Researcher: The target is a sugar phosphate isomerase/epimerase from Actinomycetes: MSHKNSQVKPPLNRRVLTIGIRADAFAPEDLPPEFATVEELAAQMDRAWPALQAAGIDGEQCRIGLDPDEAEAELRRRFDGHSFGVALIGGGIRNVPENTVLFERIVNVLIDLQPGIRLSFNTHPSNALEALQRWLDR

The starting antibody Fv is: VH: QVQLQQSGPRLVRPSQTLSLTCAISGDSVSKIRARWNWIRQSPSRGLEWLGYTYYDDGWNNDYAVSVKSRITVNPDTSRNQFTLQLNSVTPEDTALYYCARRSIFGILAYWGQGTLVTVSS VL: QSALTQPASVSGSPGQSITISCTGTSSDVVSIDSASWYQQHPDKAPKVLLYYVSNRVSGVSSRFSGSKSGNTASLTISGLQAEDQADYHCSSRKNGYALVFGGGTKLTVL

Predicted starting complex, target first:
């Protein structure tokens, strides 16, 4: 379902920035429980971006750590010379209460770097395209 | 691999304090973003979360309302363990007690072996 | 009562599918979106199967699946097997990071 009936302004452009926690930021005991190893999570992440590109998504992947200062630095690097209409923030950031300060930092950095950026949220790695299309199909 | 080993007495008299210990291996009790929980189980109440301790800019606790006036959960960094103290026990506190590690994804993936505590005179 | 409500028991035959429900009885402090499911065999600690309603823990059979509708989370076990006979507990986040458990459901495989 798109946001076609909203008065929120559409994305500034069709370029997407996906933001997710890199696999090696997790200690093994802190992995998302569907993965037994960091390597399994990394392999899933390595497949996810090409799948979005194959579906016609244009943009970049931003892989961050758990530290808000390092995440901010990585985001600023990705925006150097680039603009994005939509940022997709992964569930490992948004749905984990222990990551609230990280999530808060990311949102405020995005607001500073790209006023008017639309934020999109997926609930599972497999529905990232559907989440992005809620804004991109406006 | 994280393992939790429980110890403590199995018989406690009414009005006394129940004290249990959970020793941690494969992780640190001061690990940021891990919460160290106590849960109990009885036929009448099923599984009942009691409380946790965790480190995030200092030590923090939260306790279930039903026991909040009587419970303390304390970390011990030197021994890498955490304890449950439940004051003024009654026979209604008879239960199988578990310690468990709660991950940043909110699940209890690592449990102690359980300690059946009987409160009777 | 502001707890998670589960049926006390369910039963099924080998090969069938069964569903166990978990309904929040108060919406003000219980978040069904953080629902987790635990399996407990006799004399064993609970073992987590699913979290965030439908995310399957590594090593858990794809016969176990989760869903939600309104304030109810559901655990479905397809292709029922004898080893599935156990108690099943739902859990959810309450007010901050506290946990609440349902009363548990005894699954009997006939």
């Amino acid at each position: 379902m798109s946001h076609k009936n909203s008065q929120v302004k559409p994305p500034l452009n069709r370029r997407v920035l996906t933001i997710g926690i890199r696999a090696d930021a997790f200690a093994p005991e802190d992995l998302p429980p569907e993965f037994a190893t960091v390597e399994e999570l990394a392999a899933q992440m390595d497949r996810a971006w090409p799948a979005l590109q194959a579906a016609g998504i244009d943009g970049e992947q931003c892989r961050i750590g758990l530290d808000p200062d390092e995440a901010e630095a990585e985001l600023r690097r990705r925006f150097d010379g680039h603009s994005f209409g939509v940022a997709l923030i992964g569930g490992g950031i948004r749905n984990v209460p222990e990551n609230t300060v990280l999530f808060e930092r990311i949102v405020n950095v995005l607001i500073d770097l790209q006023p008017g950026i639309r934020l999109s949220f997926n609930t599972h790695p497999s529905n990232a395209l559907e989440a992005l299309q809620r804004w991109l199909d406006r | 691999q994280v393992q939790l080993q429980q110890s403590g007495p199995r018989l406690v008299r009414p009005s006394q304090t129940l004290s249990l210990t959970c020793a941690i291996s494969g992780d640190s009790v001061s690990k940021i973003r891990a919460r160290w929980n106590w849960i109990r189980q009885s036929p009448s109440r099923g599984l009942e979360w009691l409380g946790y301790t965790y480190y995030d800019d200092g030590w923090n606790n939260d306790y279930a309302v039903s026991v909040k006036s009587r419970i303390t959960v304390n970390p011990d960094t030197s021994r890498n363990q955490f304890t449950l103290q439940l004051n003024s026990v009654t026979p209604e506190d008879t239960a199988l007690y578990y310690c468990a590690r709660r991950s940043i994804f909110g699940i209890l993936a690592y449990w102690g072996q359980g300690t059946l505590v009987t409160v009777s005179s | 009562q502001s707890a998670l409500t589960q049926p006390a028991s369910v039963s099924g035959s080998p090969g069938q599918s069964i569903t166990i429900s978990c309904t929040g009885t108060s919406s003000d402090v219980v978040s069904i979106d953080s629902a987790s499911w635990y399996q407990q065999h006799p004399d064993k600690a609970p073992k987590v199967l699913l979290y965030y309603v439908s995310n399957r823990v590594s090593g858990v059979s794809s016969r176990f699946s989760g869903s939600k509708s309104g304030n109810t989370a559901s655990l479905t076990i397809s292709g029922l097997q004898a080893e599935d006979q156990a108690d099943y507990h739902c859990s959810s986040r309450k007010n901050g990071y506290a946990l609440v458990f349902g009363g548990g459901t005894k699954l009997t495989v006939l």

What does the site look like?

Modeller: Every structure here, and every gain, loss or tie, is a computational estimate rather than a measurement. Numbering is sequential along each chain; binder residues carry VH or VL, and the rest are the target's.

Acidic Glu29 and Asp30 face VH Lys31 and VH Arg101. A hydrophobic patch including Phe26, Leu31 and Pro33 holds CDR-H3, while CDR-L2 lies along Pro33 to Ala36. Both chains meet the stretch from Asn95 to Asn99.

Researcher: VL Asn55 only grazes Glu34 and His124. What does VL N55I do?

Modeller: It is expected to enhance affinity, and this design becomes the template for further mutations. VL Ile55 rests against Glu34, probably covering the nonpolar part of that side chain better than asparagine does.

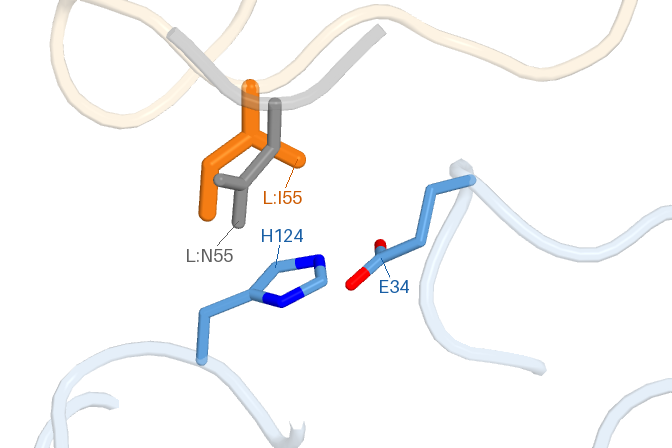
VL N55I, with the old side chain gray, the new one orange, and target Glu34 and His124 blue. These views use one predicted model apiece and draw its polar contacts as dashes; the description keeps to bonds found in a majority of the models.

Researcher: In CDR-H3, VH Phe105 contacts Phe26, Leu31, Pro32, Pro33 and Val96. How does VH F105Y fare?

Modeller: Predicted affinity is about level, so the template stays. Tyrosine keeps those contacts except Phe26, and VL Arg93 leaves Pro97. The ring seems to do the work, with no net benefit from the hydroxyl.

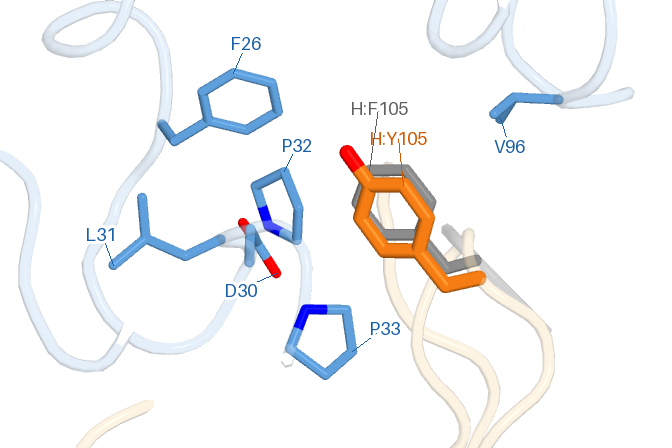
VH F105Y with target Phe26, Leu31, Pro32, Pro33 and Val96.

Researcher: What about VH R35Y with VL S34F? VH Arg35 forms a salt bridge with Glu98, while VL Ser34 has no lasting contact.

Modeller: This is a better predicted binder, and both mutations carry forward. VH Tyr35 lies against Glu98 and hydrogen-bonds to it, while VL Phe34 brushes Asn95. VH Arg33 gains packing and a backbone hydrogen bond at Glu98, and VH Asp27 meets Glu29. A closer fit around Glu98 may outweigh the lost bridge, though neither mutation is isolated.

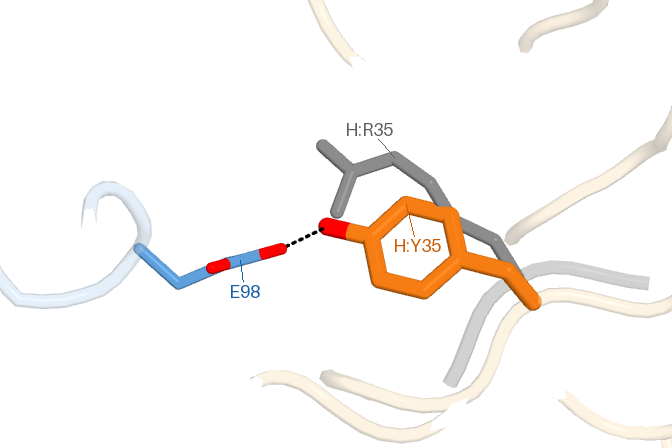
VH R35Y with target Glu98.

Researcher: VH Arg33, in CDR-H1, now touches Leu66 and Glu98 and hydrogen-bonds to Asn99 and the Glu98 backbone. What happens with VH R33Y?

Modeller: Predicted affinity falls. Tyrosine retains only the packing against Glu98, and VL Tyr97 loses touch with that residue. A rigid ring probably cannot match arginine's reach and multiple hydrogen-bond donors.

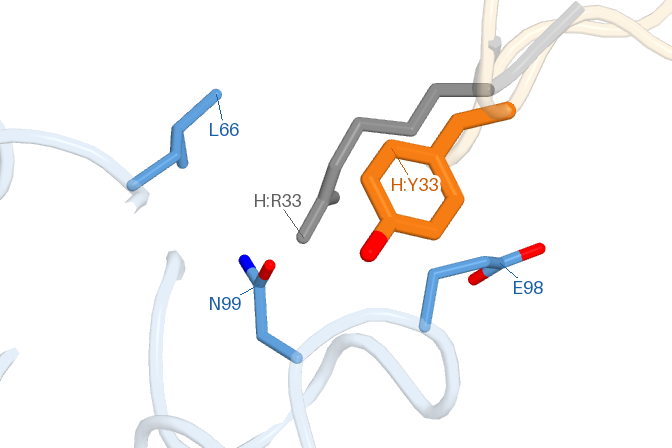
VH R33Y with target Leu66, Glu98 and Asn99.

Researcher: Take VH I32R, D56F and F105Y together. Of the old residues, only VH Phe105 steadily touches the target, at the hydrophobic patch.

Modeller: That design is far inferior by the score. VH Arg32 reaches Glu98, VH Phe56 meets Pro97, Glu98 and Thr100, and VH Tyr105 lacks Phe26 and Val96. Glu98 loses its salt bridge with VH Arg102 and its backbone bond with VH Arg33, suggesting that new bulk displaces useful polar contacts.

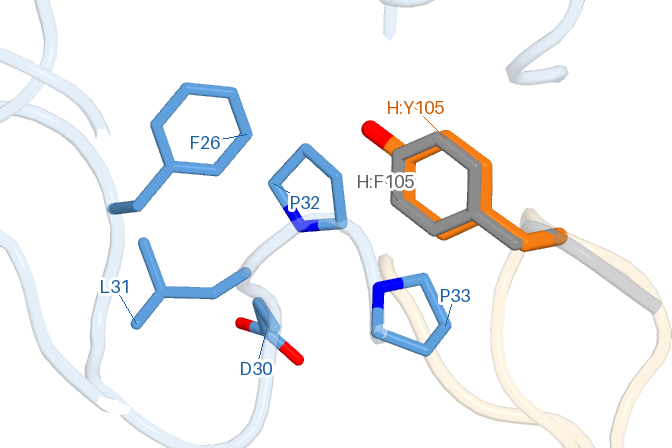
VH F105Y with target Phe26, Leu31, Pro32 and Pro33, the old binder overlaid on the new pose.

Researcher: And just VH D56F and F105Y, replacing the noncontacting aspartate and the ring on the patch?

Modeller: The pair is expected to hurt badly. VH Phe56 touches Glu98, which loses the same two bonds, and VH Tyr105 holds only Pro32 and Pro33. The damage therefore does not require VH I32R.

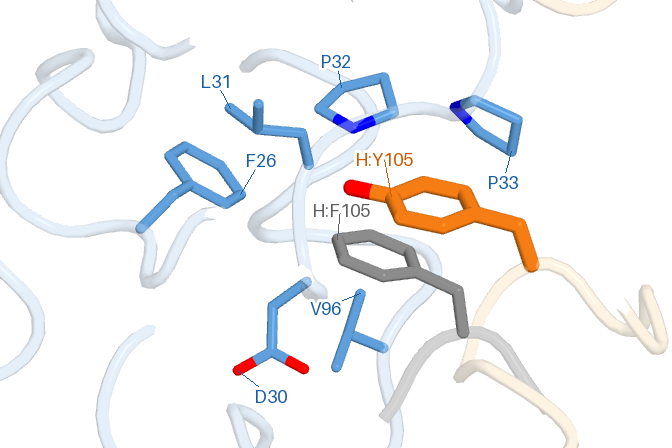
VH F105Y with target Phe26, Pro32, Pro33 and Val96.

Researcher: What does VH D56F do alone, given that this CDR-H2 aspartate has no stable target partner?

Modeller: Predicted affinity falls sharply. The ring settles against Glu98, and VH Arg33 and VH Arg102 again lose their hold there. This mutation suffices for a large loss, perhaps through crowding, or because the aspartate helps position nearby loops.

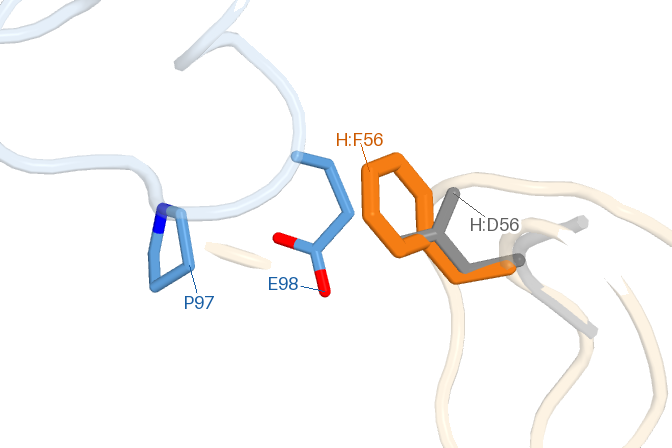
VH D56F with target Pro97 and Glu98, the old binder overlaid on the new pose.

Researcher: Suppose VH R33Y joins VH D56F and F105Y, also replacing the arginine that spans Leu66, Glu98 and Asn99?

Modeller: The result is a much poorer predicted binder than the template. VH Tyr33 contacts Glu98 and hydrogen-bonds to Asn99, VH Phe56 skims Glu98, and VH Tyr105 misses Phe26 and Val96. Both VH Arg102 and VH Ile104 release Glu98, and the added rings apparently cannot compensate.

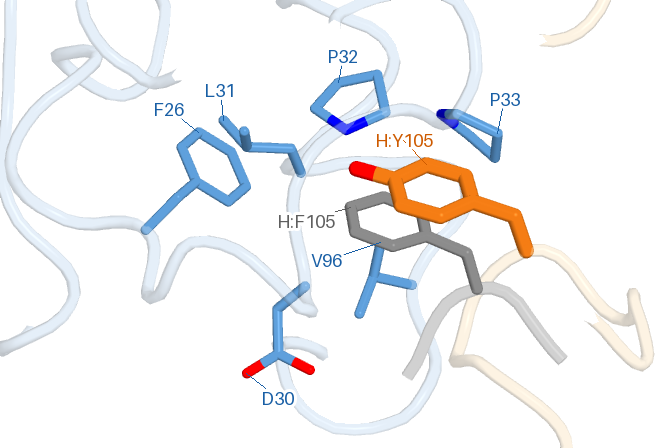
VH F105Y with target Phe26, Leu31, Pro33 and Val96.

Researcher: How about VH D56F with VH I104M? The aspartate makes no regular contact, and the isoleucine sits against Val96 and Glu98.

Modeller: This is expected to reduce affinity. VH Met104 adds Phe26, while VH Phe56 just reaches Val101. The VH Arg102 bridge disappears, as does the bond from VL Tyr52 to Asn95. The loss is smaller than with VH D56F alone, so methionine may offset part of it.

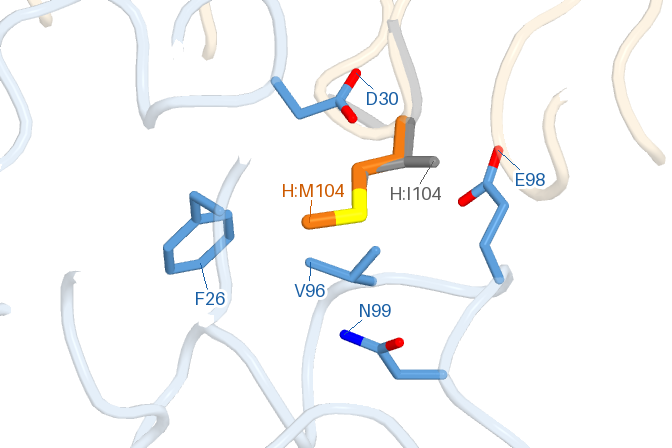
VH I104M with target Phe26, Val96 and Glu98.

Researcher: Consider VH K31S, I104M and F105Y. VH Lys31 forms salt bridges with Glu29 and Asp30, and the other two cover Glu98 and the hydrophobic patch.

Modeller: Predicted affinity falls steeply. VH Ser31 holds neither acid, although VH Met104 gains Phe26 and Asp30. VH Tyr105 loses Phe26, VH Arg101 its bond to the Glu29 backbone, and VH Arg102 its bridge. The missing positive charge is a likely cause, but this design cannot separate the three.

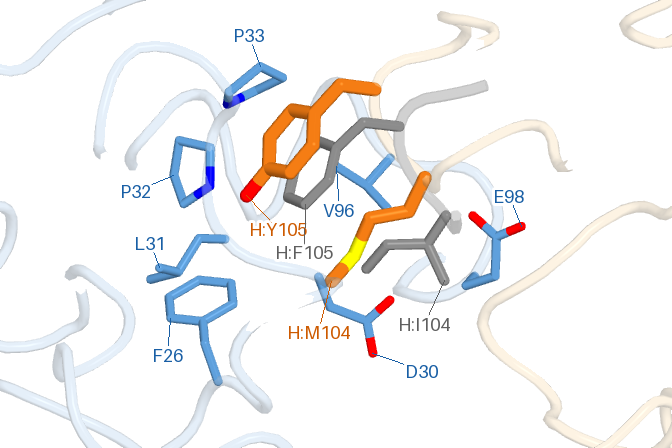
VH F105Y and I104M with target Phe26, Asp30, Val96 and Glu98.

Researcher: VH Gly26, in CDR-H1, is in marginal contact with Glu29. What comes of VH G26F?

Modeller: It roughly ties by the score and is not kept. The ring finds no consistent partner, and VH Asp27 slips off Glu29. This position seems too peripheral for bulk to matter.

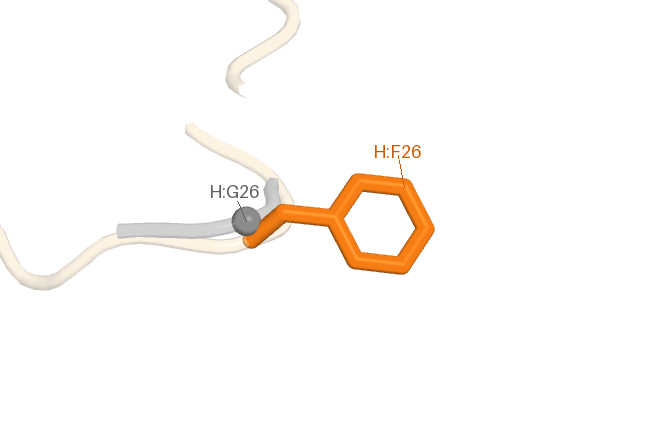
VH G26F, with no target residue near enough to draw.

Researcher: In CDR-L2, VL Tyr52 leans on Asn95 and hydrogen-bonds to its backbone. What about VL Y52P?

Modeller: It is expected to hurt. Proline keeps neither contact, VL Tyr51 stops packing against Glu34, and VH Arg33 leaves Glu98. Besides removing the aromatic ring and hydroxyl, proline may distort the loop.

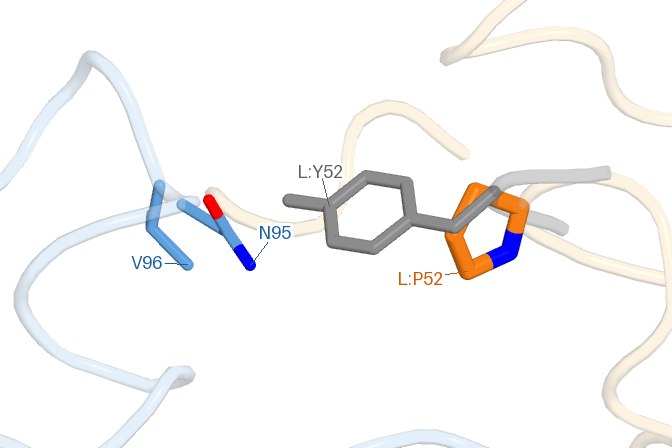
VL Y52P with target Asn95 and Val96.

Researcher: And VH K31L, at the lysine paired with Glu29 and Asp30?

Modeller: It is a far poorer predicted binder. The complex cannot be placed reliably, so its contacts are unknown. Leucine, like serine, is uncharged, which fits the idea that these acids need a positive partner.

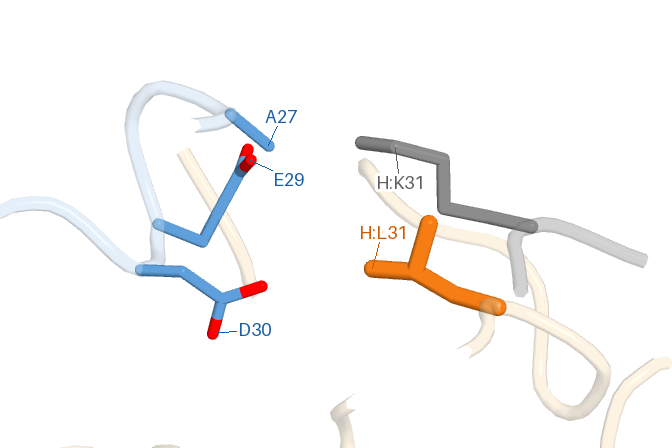
VH K31L with target Ala27, Glu29 and Asp30.

Researcher: What about VH I104M with VL R56N and V57K? VH Ile104 contacts Val96 and Glu98, VL Arg56 grazes Glu34, and VL Val57 rests on Pro33.

Modeller: Predicted affinity rises, and all three enter the template. VH Met104 contacts Phe26, Leu66 and Glu98, while the VL replacements keep their predecessors' contacts. VL Arg93 gains a salt bridge to Glu98, VL Phe34 meets Pro97, and VH Arg33 bonds to the Leu66 backbone, though VH Tyr35 loses its hydrogen bond. Flexible methionine may fit the patch better, but the credit belongs to the set.

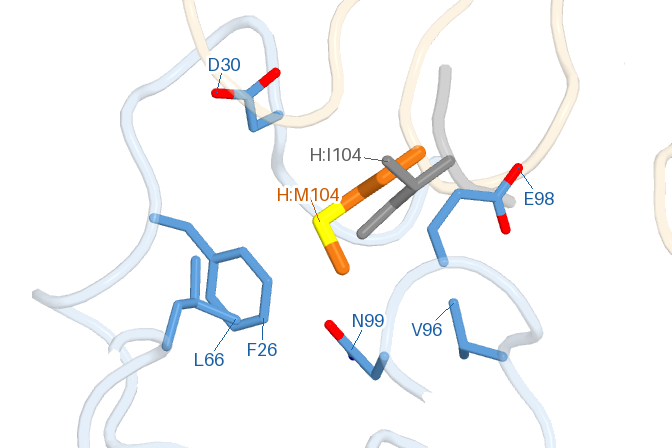
VH I104M with target Phe26, Leu66, Val96 and Glu98.

Researcher: Which design is best overall?

Modeller: That one, a far better predicted binder than the start, with a confidently modelled interface. It carries VH R35Y and I104M, plus VL S34F, N55I, R56N and V57K: VH: QVQLQQSGPRLVRPSQTLSLTCAISGDSVSKIRAYWNWIRQSPSRGLEWLGYTYYDDGWNNDYAVSVKSRITVNPDTSRNQFTLQLNSVTPEDTALYYCARRSMFGILAYWGQGTLVTVSS VL: QSALTQPASVSGSPGQSITISCTGTSSDVVSIDFASWYQQHPDKAPKVLLYYVSINKSGVSSRFSGSKSGNTASLTISGLQAEDQADYHCSSRKNGYALVFGGGTKLTVL

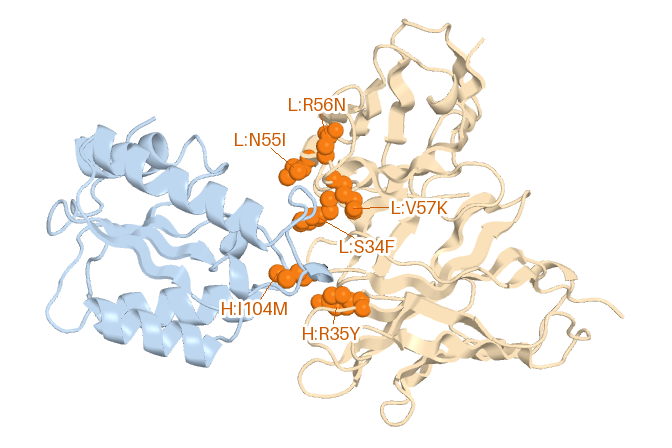
The final complex, with the target pale blue, the binder pale orange and the mutated side chains as orange spheres.

Researcher: What does this target want from a binder?

Modeller: The predictions favor positive side chains facing its acids: VH Lys31 and VH Arg101 at Glu29 and Asp30, and VH Arg102 and VL Arg93 at Glu98. VH Arg33 supplies hydrogen bonds nearby, while VH position 35 accepts tyrosine.

They also favor nonpolar cover, with VH Met104 and an aromatic ring at VH position 105 on the Phe26 patch, and VL Ile55 against Glu34. VL Tyr51 and VL Ser58 add hydrogen bonds to Glu34 and Pro33, respectively.

They argue against neutralizing VH Lys31, or placing tyrosine at VH position 33, phenylalanine at VH position 56 or proline at VL position 52. New packing around Glu98 appears a poor trade when it costs the VH Arg102 salt bridge.